# Mutating a minibinder against Clostridium FliT

Our target was the flagellar protein FliT from Clostridium.

Target sequence: MSIRVILEEYKNVTEMLIQAVKIGDIDEEFIKDREKLLNEIKACDFDKSELKKICDELEILNLEKEAYKILNNERQKVKEEIITLKKQKQANKSYGNAVGKMNFFNTKV

Starting binder sequence: SNITLDEAARIAGIASQQGDKEKIRRTVVFAIRQDPEFKAPLYFFLVDDTDFTLSEINAIFDEAEQ

Here is the predicted structure of the unmutated complex.
Amino acid sequence: MSIRVILEEYKNVTEMLIQAVKIGDIDEEFIKDREKLLNEIKACDFDKSELKKICDELEILNLEKEAYKILNNERQKVKEEIITLKKQKQANKSYGNAVGKMNFFNTKV
Amino acid sequence: SNITLDEAARIAGIASQQGDKEKIRRTVVFAIRQDPEFKAPLYFFLVDDTDFTLSEINAIFDEAEQ
């Protein structure tokens, strides 16, 4: 299989991963497919100048930077949502208990 | 101890301009061992922005995976 075909498939899978992350539906199969294709690229005995030329044509490095950034941002967003949900559950438990004891609503901070 | 991808690329890019291949290798190995998700972006960085041969790049990745 030619290195161009492998890199075109790598690009396609990476674009699909980026779109999946944007809609909040990260499919681990895309991550697995990317690793498989990267290993296939590394196993090929090609000239570096040809690999670099095709990577430049397909803008693989820029795409990879985007993929990493969006995955990392999604992971941080999910971590923050979990922390917020834990704080809301703790606050609701404490608020419900406190409201029952004090018997008032507080309209100020 | 933890570095971001942007920091790793910047350190390796400066080292590449200085011709310091050993510093590039150490930075890439450290970054990949910290987080295997750095493998793909750093592989293509090494291909695109450095003078390493593919054999040398593969050796760096073999070291990182030990």
């Amino acid at each position: 299989m030619s290195i161009r075909v492998i890199l075109e498939e790598y690009k396609n899978v990476t674009e699909m991963l980026i779109q999946a992350v944007k809609i909040g539906d990260i499919d681990e199969e895309f991550i697995k497919d990317r690793e498989k294709l990267l290993n296939e690229i590394k196993a090929c005995d090609f000239d570096k100048s040809e690999l670099k030329k095709i990577c430049d044509e397909l803008e693989i490095l820029n795409l990879e930077k985007e993929a990493y950034k969006i995955l990392n941002n999604e992971r941080q967003k999910v971590k923050e949502e979990i922390i917020t949900l834990k704080k809301q559950k703790q606050a609701n438990k404490s608020y419900g208990n406190a409201v029952g004891k004090m018997n008032f609503f507080n309209t100020k901070v | 101890s933890n570095i971001t991808l942007d920091e790793a690329a910047r350190i390796a890019g400066i080292a590449s301009q200085q011709g310091d291949k050993e510093k590039i290798r150490r930075t890439v190995v450290f970054a990949i061992r910290q987080d295997p998700e750095f493998k793909a972006p750093l592989y293509f960085f090494l291909v695109d922005d450095t003078d390493f041969t593919l054999s040398e790049i593969n050796a760096i990745f073999d070291e990182a995976e030990q």

All structures and outcomes here are computed predictions, and none was measured in an experiment.

## Trial 1: E37L

We began in binder helix 3, where E37, which formed a salt bridge with target R75, became leucine. Predicted binding was reduced, so the starting design remained our baseline. Leucine lay against target Y68, L71 and R75, but apparently that did not make up for losing the bridge and the contact between binder D48 and target L61.

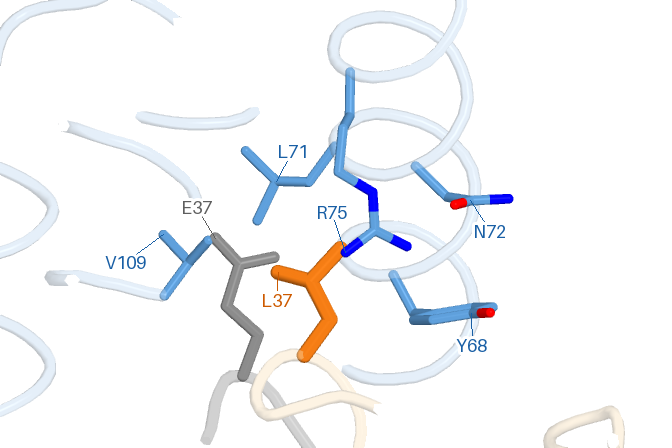
E37L, with the old side chain gray, the new one orange, and target residues including Y68, L71 and R75 blue. Only one of the repeated predictions is pictured each time, with dashes for its possible hydrogen bonds; the description keeps to bonds found in a majority of the models.

## Trial 2: F52L

Next, leucine replaced F52, a binder loop residue whose backbone hydrogen-bonded to target K48. This came out ahead in the prediction and became the baseline. The backbone bond persisted, and binder F44 now also reached target I41. Perhaps the smaller side chain let the binder settle differently, though the local contacts offered no explanation.

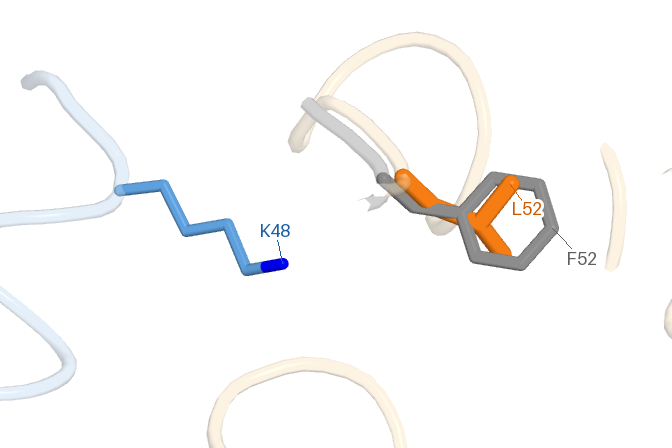
F52L beside target K48.

## Trial 3: V47I

Back in helix 3, binder V47 touched target L51 and K52 and bonded through its backbone to K48. What did isoleucine do here? Predicted binding was essentially unchanged, and we kept valine. Isoleucine made the same contacts, while binder L54 lost target F46, so the extra carbon seemed to add nothing.

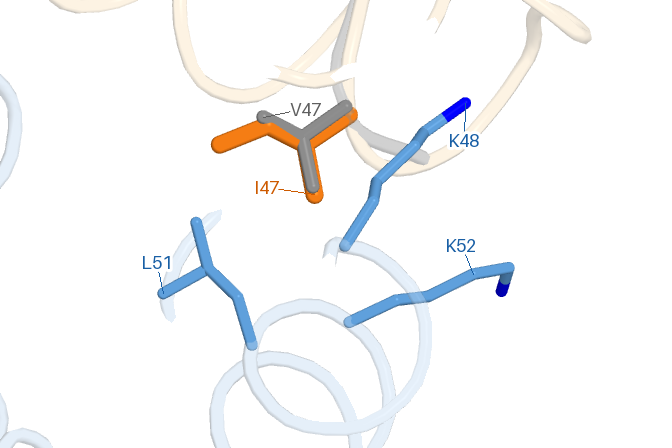
V47I with target K48, L51 and K52.

## Trial 4: F44M+I57W

Here two mutations came together. Binder F44, in helix 3, sat among target L7, Y10, L38, I41, C55 and I60, while binder I57, in helix 4, only grazed target K48. The pair was predicted to be strongly deleterious and was dropped.

The binder shifted, with methionine retaining Y10, I41 and C55 and tryptophan finding no lasting partner. A poorly filled hydrophobic pocket was a plausible cause, but we could not separate the two mutations.

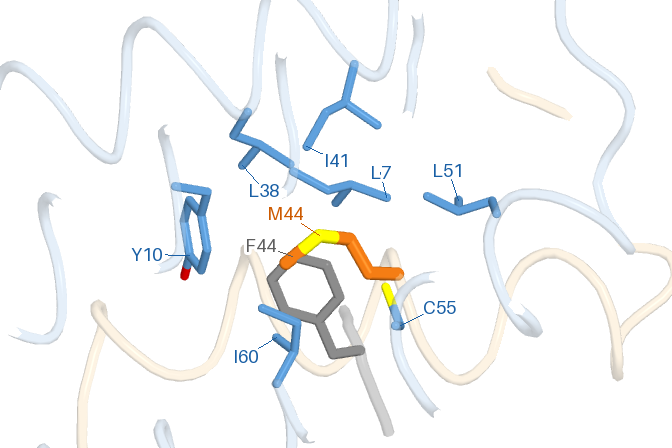
F44M among target residues including L7, Y10, I41 and C55.

## Trial 5: A40N

Binder A40, in helix 3, lightly brushed target Y10, R34, L38 and E64. Changing it to asparagine was predicted to be neutral, so the baseline stood. Asparagine hydrogen-bonded to Y10, and binder D62 gained a salt bridge with target K42. Such polar contacts may only have repaid the cost of displacing water.

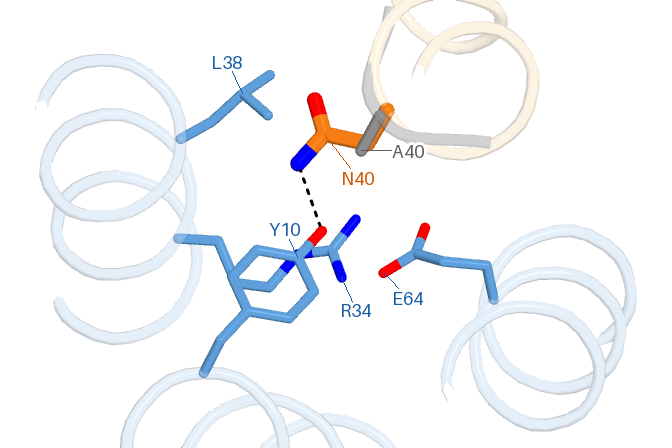
A40N with target Y10, R34, L38 and E64.

## Trial 6: E37L

Now E37L returned, on the baseline carrying F52L, where the glutamate only skimmed target Y68, L71 and R75. Predicted binding was improved, and the mutation was carried forward.

Leucine nestled against those same residues. Elsewhere, binder D62 paired with target K42, and binder P41 lost target E64. Why the reversal? This time there was no salt bridge at position 37 to sacrifice, so the nonpolar contact probably came more cheaply.

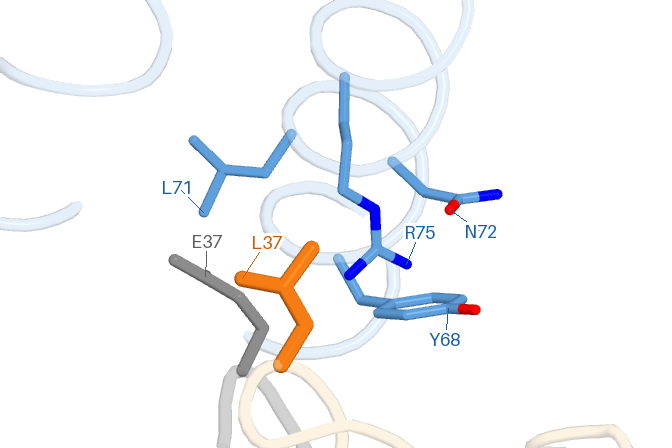
E37L facing target Y68, L71, N72 and R75.

## Trial 7: F44M

This trial took F44M alone. The binder's ring occupied the pocket formed by target L7, Y10, L38, I41, C55, I60 and E64. By the model, the variant was less likely to bind, and phenylalanine stayed. Methionine held only Y10 and I60, suggesting that a slim, flexible chain could not fill the space of a broad ring.

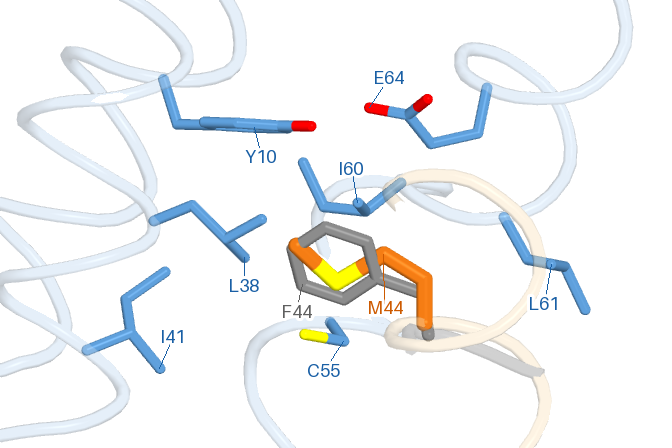
F44M with target residues including Y10, L38, I41 and I60.

## Trial 8: E65Q

In helix 4, binder E65 made a salt bridge with target K42, and glutamine removed its charge. The predicted effect was neutral, leaving the baseline as it was. Glutamine made only glancing contact with K42, so the bridge was probably worth little, as is common for charge pairs exposed to water.

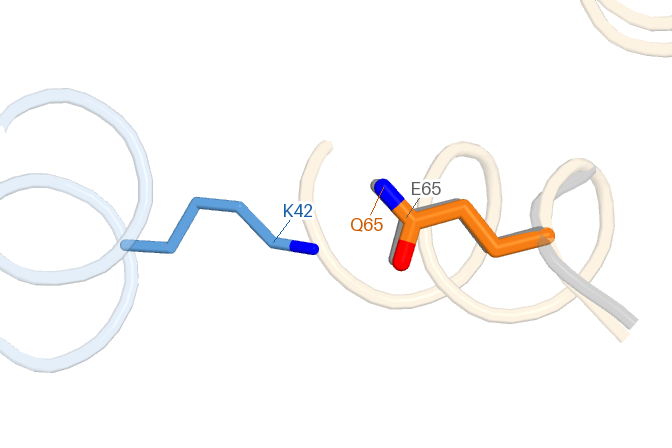
E65Q beside target K42.

## Trial 9: T50S

Serine then replaced binder T50, a loop residue that hydrogen-bonded to target K48 through its backbone. The variant came out about level in the prediction and was not kept. Serine preserved that bond and added another to K48, which evidently offered little, perhaps because water competed for the same groups.

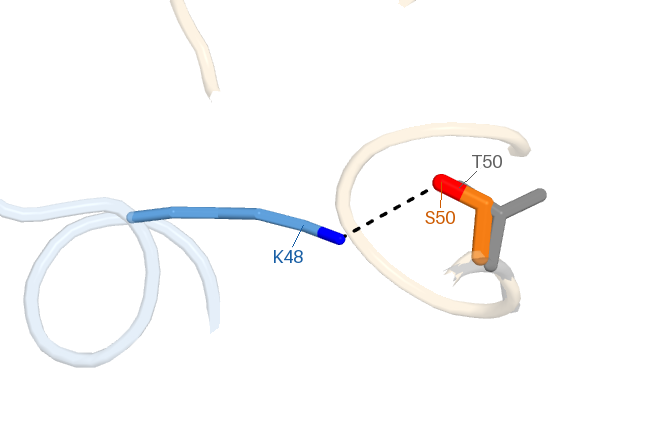
T50S next to target K48.

## Trial 10: L37K

What about lysine at binder position 37, where leucine rested against target Y68, L71 and R75? It was predicted to diminish binding sharply, and we retained leucine. Lysine made no persistent contact with the target. The likely cost was the lost nonpolar packing, possibly compounded by a positive charge near R75.

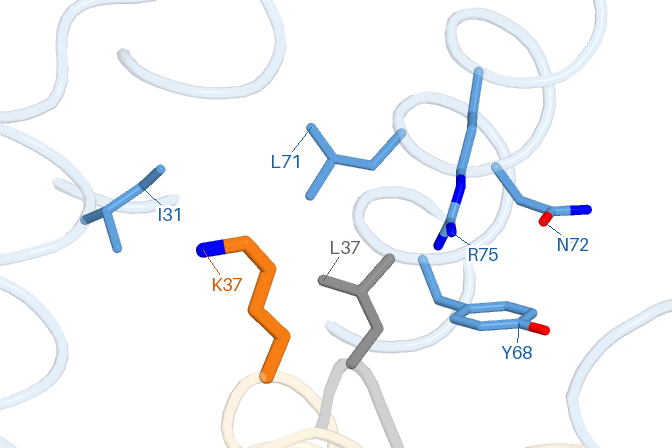
L37K with target residues including Y68, L71 and R75.

## Trial 11: F44L

Leucine took its turn at binder F44, in the pocket around target Y10, L38 and I60. This variant came out behind in the prediction and was set aside. Leucine reached only target Y10, I60 and E64, and binder D48 lost its backbone bond to target K52. As with methionine, being hydrophobic seemed insufficient without the ring's size and shape.

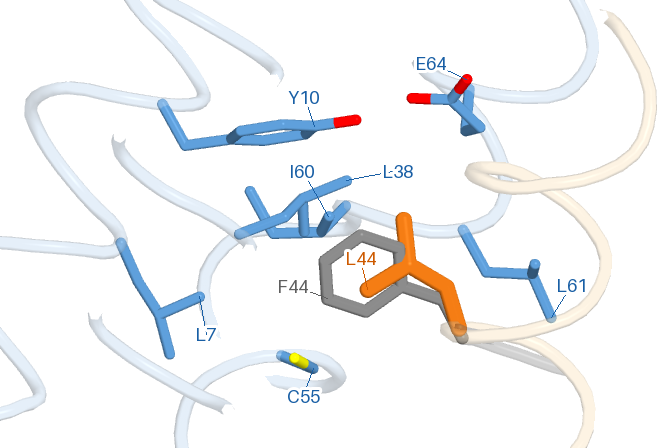
F44L among target residues including Y10, I60 and E64.

## Trial 12: E65D

Aspartate shortened binder E65, the partner of target K42, while preserving its charge. Predicted binding stayed about the same, and so did the baseline. The bridge to K42 survived, although the one between binder K39 and target E35 was lost. Together with the glutamine result, this suggested a tolerant position.

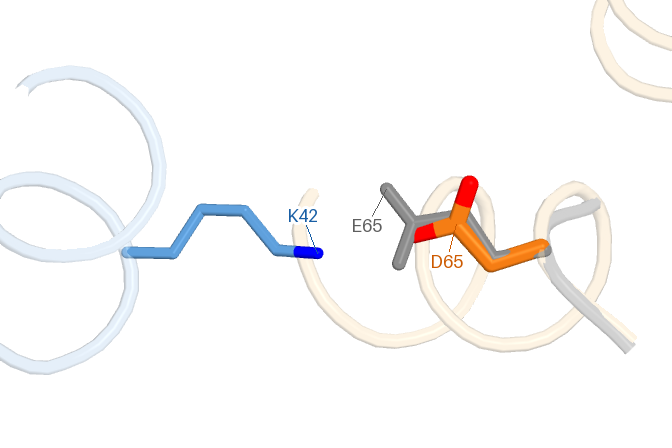
E65D beside target K42.

## Trial 13: F38M+D48V

Both mutations lay in binder helix 3. F38 touched target Y68, while D48 touched target L61, made a backbone bond to K52 and sat near the negatively charged D56. Together they were predicted to boost binding, and both entered the baseline.

Methionine kept Y68, and valine kept L61 but lost the backbone bond. Binder D35 gained a hydrogen bond to target Y68, binder P41 regained target E64, and binder D62 lost its bridge to target K42. Relieving the repulsion with D56 was a plausible reason, although neither mutation was tested alone.

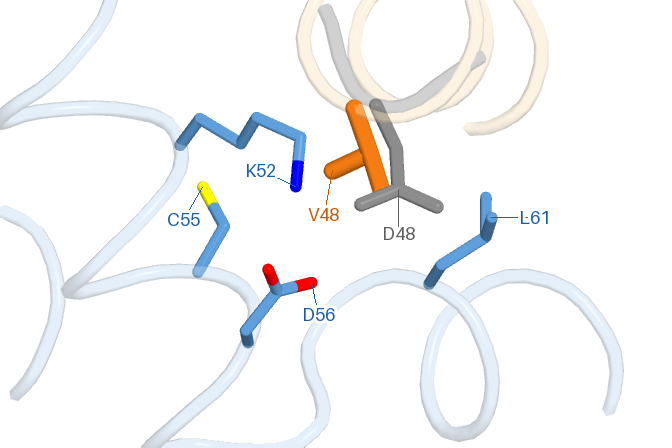
D48V with target K52, C55, D56 and L61.

## Trial 14: R33W

Over in helix 2, binder R33 had no stable contact with the target. Replacing it with tryptophan left predicted binding practically unchanged, and arginine stayed. Tryptophan found no partner either, presumably because the position lay too far from the target.

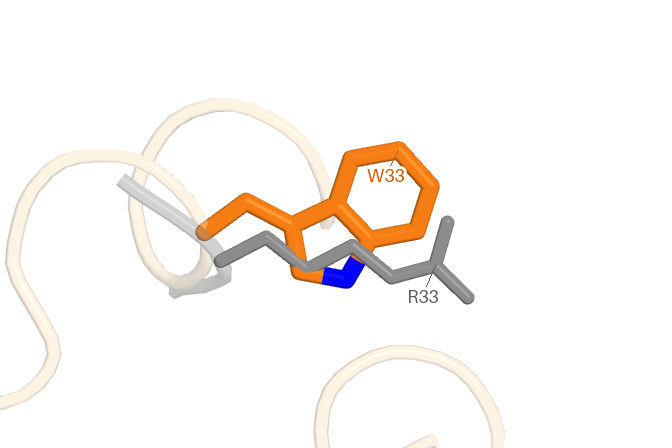
R33W, with no target residue near enough to be drawn.

## Trial 15: A40S+L46K

These helix 3 residues made only faint contacts, binder A40 with target Y10, R34, L38 and E64, and binder L46 with target K48. The model made the double mutant far less likely to bind, so it was discarded.

The binder adopted a different pose, in which serine had no regular partner and lysine met target L85 and bonded through its backbone to K89. Added polarity may have disfavored the original arrangement, but the contacts did not reveal which mutation mattered.

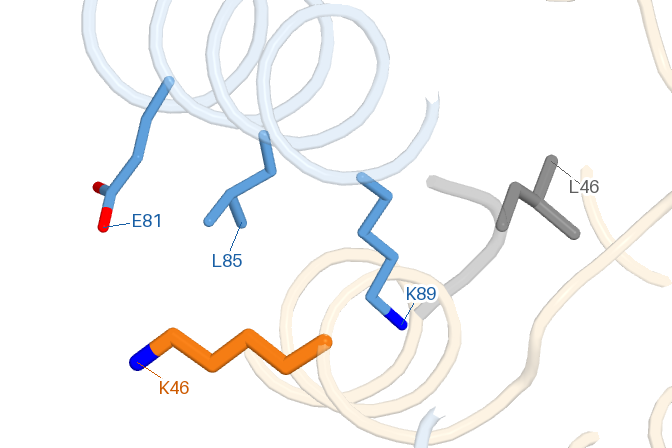
L46K, with the old binder laid onto the new pose, near target E81, L85 and K89.

## Trial 16: F44N+L54W

Asparagine replaced the binder's pocket residue F44, and tryptophan replaced L54, which leaned from helix 4 onto target F46, K48 and L51. Predicted binding was greatly reduced, and neither mutation was kept.

Asparagine hydrogen-bonded to target Y10 and E64 but abandoned the pocket's aliphatic residues. Tryptophan touched target I41, K48 and L51 and bonded to the backbone of F46. Losing the ring fitted the earlier results at position 44, though the bulky tryptophan may have contributed.

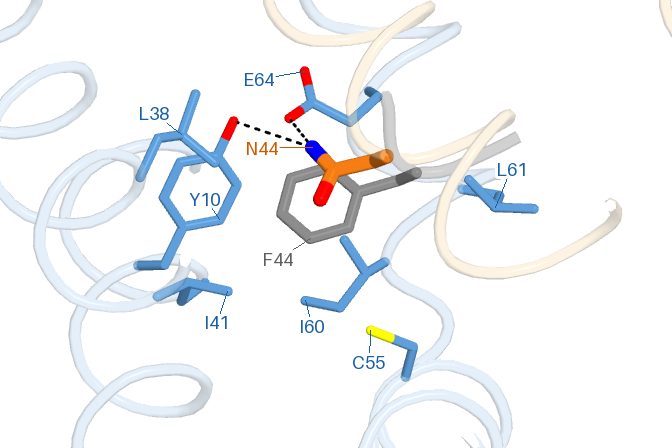
F44N with target residues including Y10, I60 and E64.

## Trial 17: L37V+Y43L

Two helix 3 side chains became smaller: binder L37, against target Y68, L71 and R75, and binder Y43, against target L38, I41 and K42. The pair fell far behind in the prediction, and the baseline held. Valine no longer reached R75, and the new leucine retained only K42. Thinner packing at either site, or both, probably explained the drop.

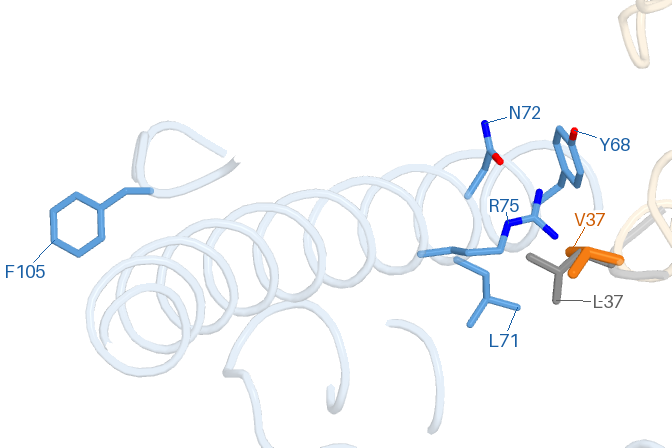
L37V with target residues including Y68, L71 and R75.

## The best design and what the predictions favored

The best design carried E37L+F38M+D48V+F52L. Its predicted binding was greatly improved over the start, and its interface was modelled with confidence.

Final binder sequence: SNITLDEAARIAGIASQQGDKEKIRRTVVFAIRQDPLMKAPLYFFLVVDTDLTLSEINAIFDEAEQ

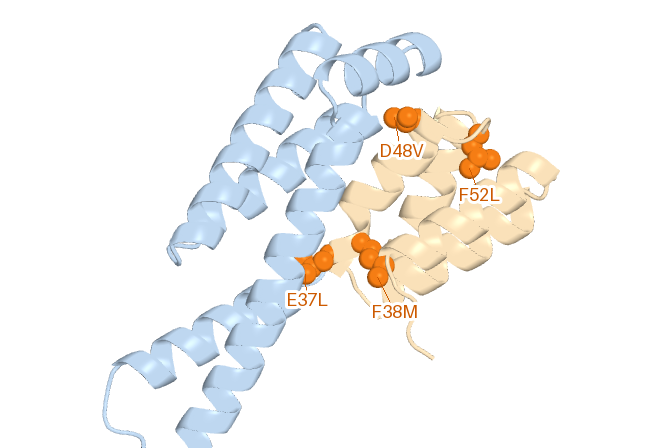
The final complex, with the target pale blue, the binder pale orange and the side chains that differ from the start as orange spheres.

So what did FliT want from a binder? The predictions favored a largely hydrophobic helix 3, with phenylalanine at 44 filling the pocket around target Y10. They favored leucine at 37, against target Y68, L71 and R75, once the binder also had leucine at loop position 52. Methionine at 38 and valine at 48, an uncharged neighbor for target D56, were favored as a pair. Binder Y43, V47 and L54 supplied further packing, and the loop backbone held target K48.

Extra hydrogen bonds at binder positions 40 and 50, and the charge at 65, made little predicted difference. The things to avoid, by the model, were smaller side chains at 44, lysine at 37, making 40 and 46 polar together, and shrinking 37 and 43 together.